The target was a STAS domain-containing protein from Lentisphaerota.

Target sequence: MKESDLLISHRDGVYFVKVCGRANFEYAVPLRELAMTLDHFKCVRMDMSECLAMDSTFMGVLSMIGLKAKKTGAQVELANASDFLTKLLRDLGVVKLFDFVTGDNSVGTAEYNQAGRKSDLLTTAETVTEAHETLVRADEANADKFDQVIEFTKQDVERLRKKKEEDRKGK

Starting binder sequence: MSIKDMFKRFIKSNPSAKKLNKEQQEKMEEVLEKLLEDAKKGKFKSGDDIDDRKEELAKEKGLDEEIVQEFEDLEYFLFRIANE

Modelled complex:
Amino acid sequence: MKESDLLISHRDGVYFVKVCGRANFEYAVPLRELAMTLDHFKCVRMDMSECLAMDSTFMGVLSMIGLKAKKTGAQVELANASDFLTKLLRDLGVVKLFDFVTGDNSVGTAEYNQAGRKSDLLTTAETVTEAHETLVRADEANADKFDQVIEFTKQDVERLRKKKEEDRKGK
Amino acid sequence: MSIKDMFKRFIKSNPSAKKLNKEQQEKMEEVLEKLLEDAKKGKFKSGDDIDDRKEELAKEKGLDEEIVQEFEDLEYFLFRIANE
Repeated sequence: MKESDLLISHRDGVYFVKVCGRANFEYAVPLRELAMTLDHFKCVRMDMSECLAMDSTFMGVLSMIGLKAKKTGAQVELANASDFLTKLLRDLGVVKLFDFVTGDNSVGTAEYNQAGRKSDLLTTAETVTEAHETLVRADEANADKFDQVIEFTKQDVERLRKKKEEDRKGK
Repeated sequence: MSIKDMFKRFIKSNPSAKKLNKEQQEKMEEVLEKLLEDAKKGKFKSGDDIDDRKEELAKEKGLDEEIVQEFEDLEYFLFRIANE
């Protein structure tokens, strides 16, 4: 089994992201951190050549980046995405946010920084919520698919925030 | 509504799951029940653990990996159960 990984590099206003293996909800967290920090960027180029699968949380965060790029005139390029990955994005109605390209997209491995994999449950729940809300915003046909996921993760966010506040107060 | 009930309703409303015959739907439900059981035992330390288990169970039940992909949307909940 190929090991999952998310690698990020930045040079001259271009963010290079390499996705290896299965891009699940845990890798959506560091991708969301990138999405939140993006400002005055030219391009995000996703190297999908070693990506085997994506879940809806990862695709939702990718769509957050796509929507931000659209607002600012930047580009999100998906390099060497398989037909399977392209179908996943098409089924969610978000394929239009991305430019699909082919060719050598390599950045030397020494230039990549491995994104963090581990995060607390609160950050993860916030990411899952926002990702799925983004998918619904991008295509309202997604509402029926994700209303329950959104409802349940919002409940988790509220509960986990209260627990964190109680722990801070010494309870 | 329990998370188990949410999983079952997710299968019924999912377009890919609606194309499955009764036998495939029963196998899909068996995979979900086993994943939930494993999560309750605390077996999942990462999303990769869940992905590995999904592939293993799909192979055992003769389900295409594309069909099992539909479970990806529920991985957060399996992870939460295993770690909370």

Nothing was measured in the laboratory; structures and outcomes alike were computed.

## Design 1

With E75->F + F79->Q, predicted affinity stayed level with that of the template (the best design so far, here the starting binder). In binder helix 5, F75 removed an acid from beside target D55 but only grazed target F25. Q79 still lay against F25 and traded packing on target L121 for a hydrogen bond to target E26. Gains and losses may have cancelled.

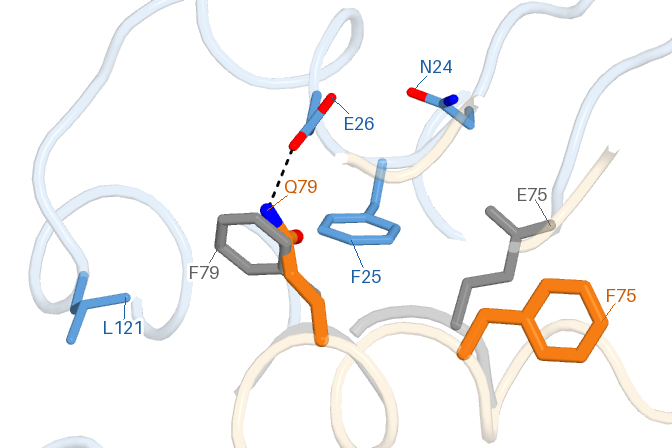
E75->F + F79->Q beside target F25, E26 and L121, with old side chains gray, new ones orange and target residues blue. Each close-up shows one of several predicted models, with close polar atoms joined by dashes; the text follows the consensus of the predictions, so the two can differ.

## Design 2

Introducing D51->E + F77->Y had no clear effect on modelled binding. In helix 4, the longer E51 preserved the salt bridge to target R22, although a hydrogen bond to target N24 gave way to packing. F77 had rested on target V149, F152 and T153, whereas Y77 retained only F152. The template was unchanged.

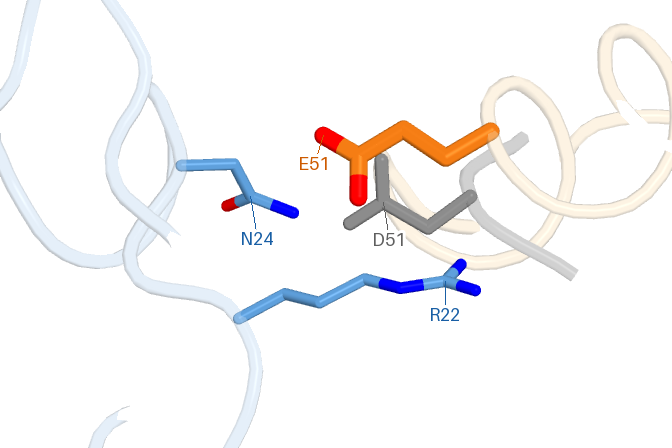
D51->E with target R22 and N24.

## Design 3

The M6->Y + D48->E + D73->L + F79->R variant was predicted to bind far less tightly than the template. Y6 shifted from target F152 to V149, while E48 and L73 gave up hydrogen bonds to target N24 and S56, respectively. R79 exchanged hydrophobic packing for a salt bridge to target E26, but approached the like-charged target K118. Binder G47, D51 and D52 also lost polar contacts, so the damage probably had several sources.

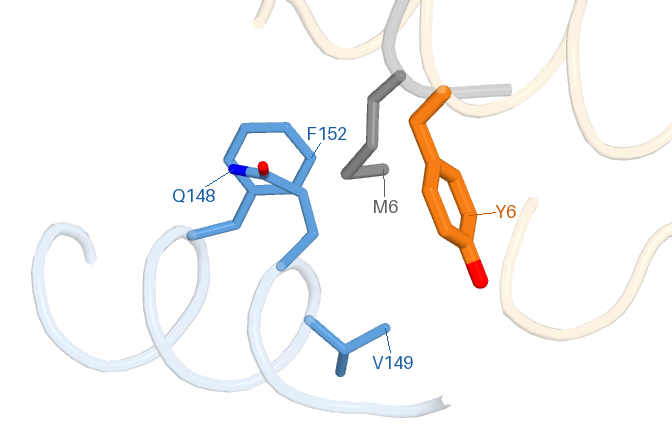
M6->Y with target Q148, V149 and F152.

## Design 4

The M1->E + M6->K + S16->A + F79->I variant was expected to bind less strongly. E1 lost the methionine's packing on target F152, and I79 kept target F25 but not L121. K6 still lay on F152 and added a hydrogen bond to target Q155; position 16 made no lasting contact either way. Reduced hydrophobic coverage, including at binder F77, was a plausible cause.

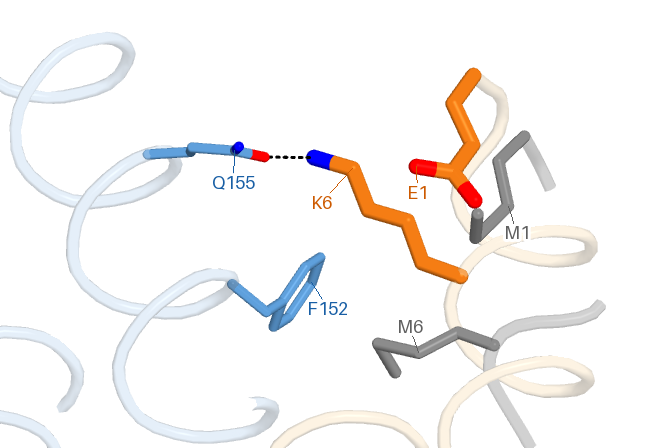
M6->K + M1->E near target F152 and Q155, with the old binder laid onto the new pose.

## Design 5

The computed affinity of the S46->N + G47->A variant was about the same as the template's. Position 46 remained peripheral. A47 kept the backbone hydrogen bond to target E26, and its methyl group added packing against target N24, F25 and E26. There was evidently room for a small side chain, but the pair was not retained.

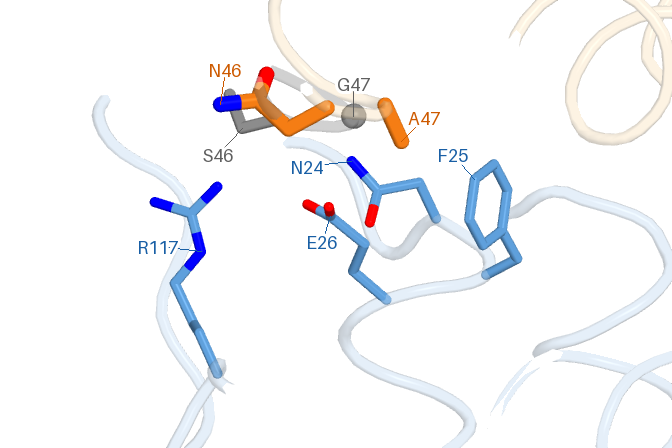
S46->N + G47->A with target N24, F25, E26 and R117.

## Design 6

For Y76->L + E84->R, the predicted outcome was a large loss. The binder could no longer be placed reliably, so only the old contacts offered clues. Y76 had nestled among target T124, A125, V128, T153 and D156, hydrogen-bonding to the last, which a leucine side chain cannot do. E84 had paired with target R159, which an arginine would tend to repel. Either substitution could have been responsible.

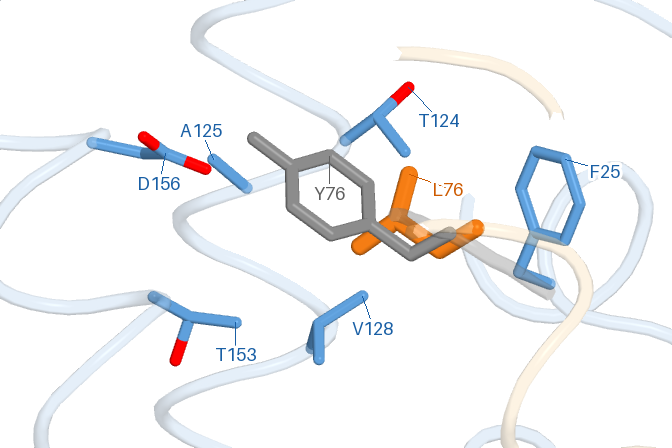
Y76->L with target F25, T124, A125, V128, T153 and D156.

## Design 7

With F10->I + D51->E, predicted affinity rose sharply, and this design became the template. In helix 1, F10 had only brushed target K145, whereas I10 packed against the hydrophobic target V149 and F152. Binder R9 also settled onto F152. E51 kept the salt bridge to target R22 without the hydrogen bond to N24. Since D51->E had brought no gain alongside F77->Y, the fit of the compact isoleucine was the likelier explanation, although it was never tested alone.

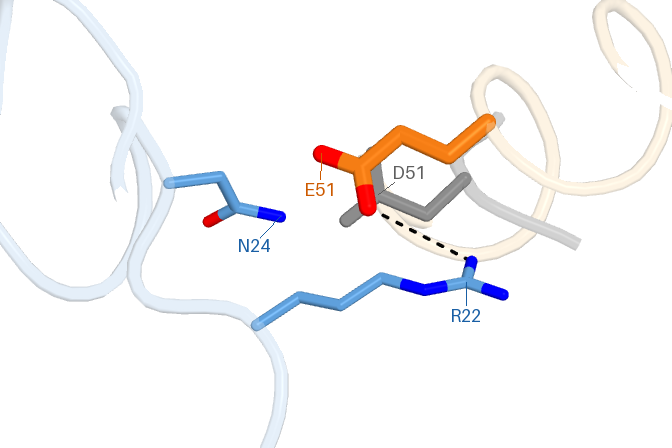
D51->E beside target R22 and N24.

## Design 8

Introducing D48->F + F79->M + R80->Y + E84->F severely impaired modelled binding. F48 replaced a hydrogen bond to target S4 with broad packing, and M79 kept target F25 but moved from L121 to E26. Y80 and F84 forfeited the salt bridges to target D156 and R159, respectively. The added aromatic surface apparently could not replace these charge pairs.

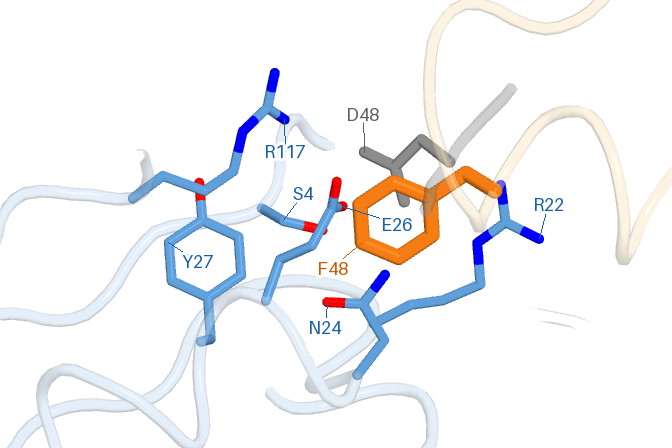
D48->F with target S4, R22, N24, E26, Y27 and R117.

## Design 9

The M6->K + S13->K + K54->Y + E66->K variant was predicted to bind more tightly than the template, and replaced it. S13 had scarcely reached the target. K13 laid its long chain along target D144, K145 and Q148 and formed salt bridges with D144 and D147, a natural match for this acidic patch. K6 stayed on target F152 and hydrogen-bonded to Q155, while positions 54 and 66 made no stable target contact. The new salt bridges offered the clearest explanation, though no substitution was isolated.

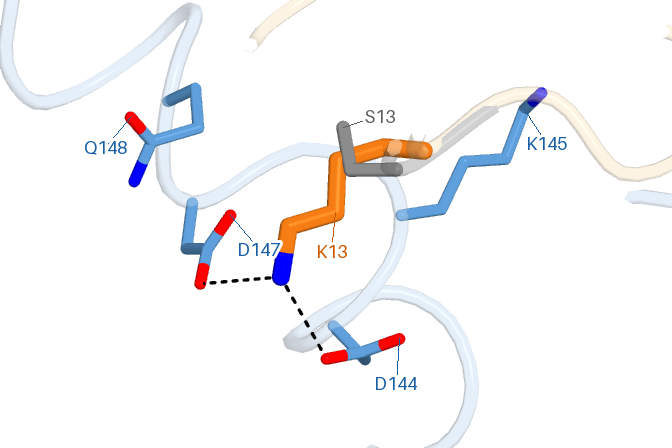
S13->K with target D144, K145, D147 and Q148.

## Design 10

The K45->N + D48->I + E72->N + E75->W variant was expected to bind about as strongly as the template, which was kept. N45 remained marginal, and I48 exchanged a hydrogen bond to target S4 and a salt bridge to R22 for packing on R22. N72 added a hydrogen bond to the backbone of target S56, and W75 still lay on target F25. Removing two acids near target D55 may have offset the lost polar contacts.

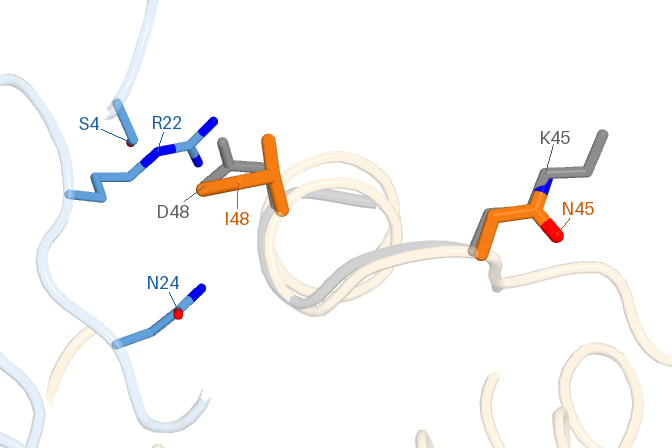
D48->I + K45->N with target S4, R22 and N24.

## Design 11

The computed affinity of the K6->M + R9->W + K13->F + D48->Q variant was lower than the template's. M6 and W9 packed against the target but lost hydrogen bonds to its Q155 and Q148, respectively. F13 and Q48 held no lasting contact, so their salt bridges vanished, and binder I10 left target F152. Helix 1 seemed better served by long basic side chains than by these hydrophobic ones.

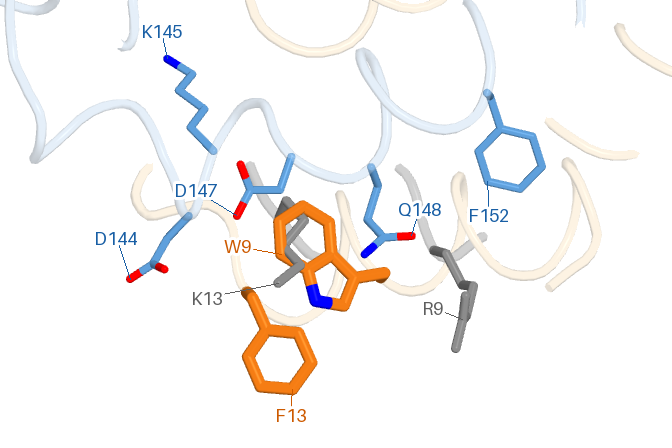
R9->W + K13->F with target D144, K145, D147, Q148 and F152.

## Design 12

For M1->L + E75->K + F77->I + E84->L, the predicted outcome was a heavy loss. L1 left target F152, the smaller I77 lost target T153, and L84 gave up both target L121 and the R159 salt bridge. K75 stayed on target F25 and removed the like-charge pairing with D55. Any benefit there was presumably outweighed, especially as binder R9, I10 and K13 also shed contacts.

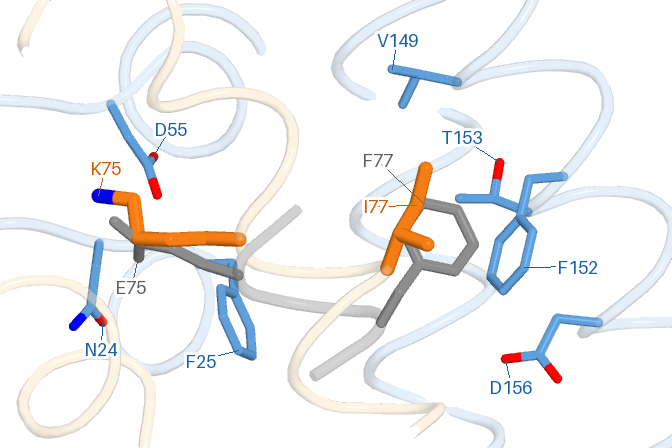
E75->K + F77->I with target F25, D55, V149, F152 and T153.

## Design 13

With K13->L + E84->S, predicted affinity fell steeply. L13 retained only packing on target Q148, without the salt bridges to D144 and D147, and S84 no longer held target L121 or R159. Charge pairs on two separate parts of the binder were thus removed together. Their shares could not be separated, but the result suggested that at least one site mattered greatly.

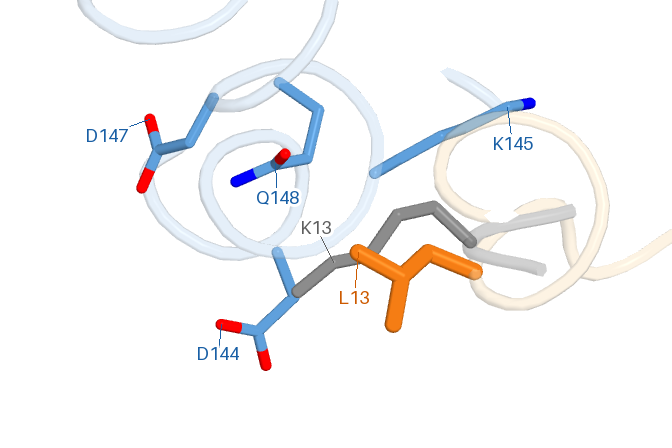
K13->L with target D144, K145, D147 and Q148.

## Design 14

Introducing K6->Y + K13->H + D52->G + N83->Q greatly weakened modelled binding. Y6 covered target Q148, V149 and F152 but lost the hydrogen bond to Q155, while binder I10 lost V149 and F152, perhaps crowded out by the ring. H13, shorter than lysine and mostly uncharged, formed no salt bridges. G52 abandoned target R22 and may have loosened helix 4. Q83, like N83, only skimmed target L121.

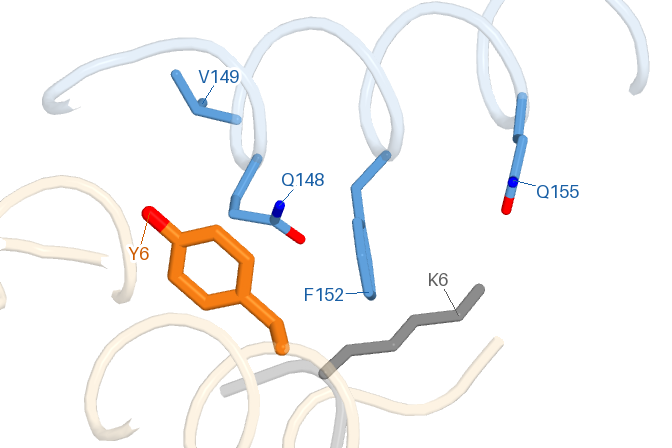
K6->Y with target Q148, V149, F152 and Q155.

## Design 15

The K6->V + E75->L + Y76->L + F77->W variant was predicted to bind much less tightly than the template. V6 lost the hydrogen bond to target Q155, L75 hardly reached target F25, and W77 added target V149 as binder I10 lost it. L76 touched only target F25 and V128, giving up most of the tyrosine's site and its hydrogen bond to D156. As in design 6, this implicated Y76 without isolating it.

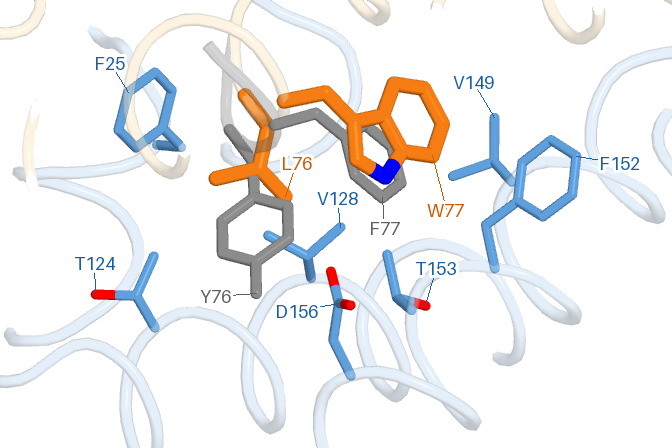
Y76->L + F77->W with target F25, T124, V128, V149, F152, T153 and D156.

## What the predictions favored

Design 9 was the best overall and was predicted to bind far better than the starting binder. It carried M6->K + F10->I + S13->K + D51->E + K54->Y + E66->K.

Final binder sequence: MSIKDKFKRIIKKNPSAKKLNKEQQEKMEEVLEKLLEDAKKGKFKSGDDIEDRYEELAKEKGLDEKIVQEFEDLEYFLFRIANE

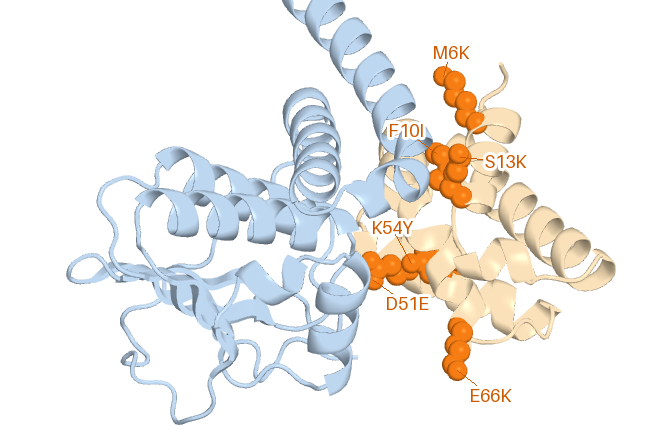
The final complex, with the target pale blue, the binder pale orange and side chains differing from the start as orange spheres.

The predictions favored a hydrophobic center bordered by matched charges, although most assignments were inferred from grouped substitutions. In binder helix 5, Y76 supplied a ring and a hydroxyl for the site between target T124 and D156, with an aromatic residue at 77 on target F152 and F79 on target F25 and L121. Basic R80 and acidic E84 complemented target D156 and R159. In helix 1, a compact hydrophobe at 10 suited target V149 and F152, lysine at 13 suited D144 and D147, and K6 and R9 offered hydrogen bonds to Q155 and Q148. In helix 4, acids at 51, 52 and 55 paired with target R22.

Binder positions 45 to 48, 72 and 75 tolerated some changes. The predictions argued against leucine at 76, against removing the charge at 13 or the acid at 84, and generally against trading salt bridges for hydrophobic bulk: every design that replaced Y76, K13 or E84 was predicted to bind less well than its template.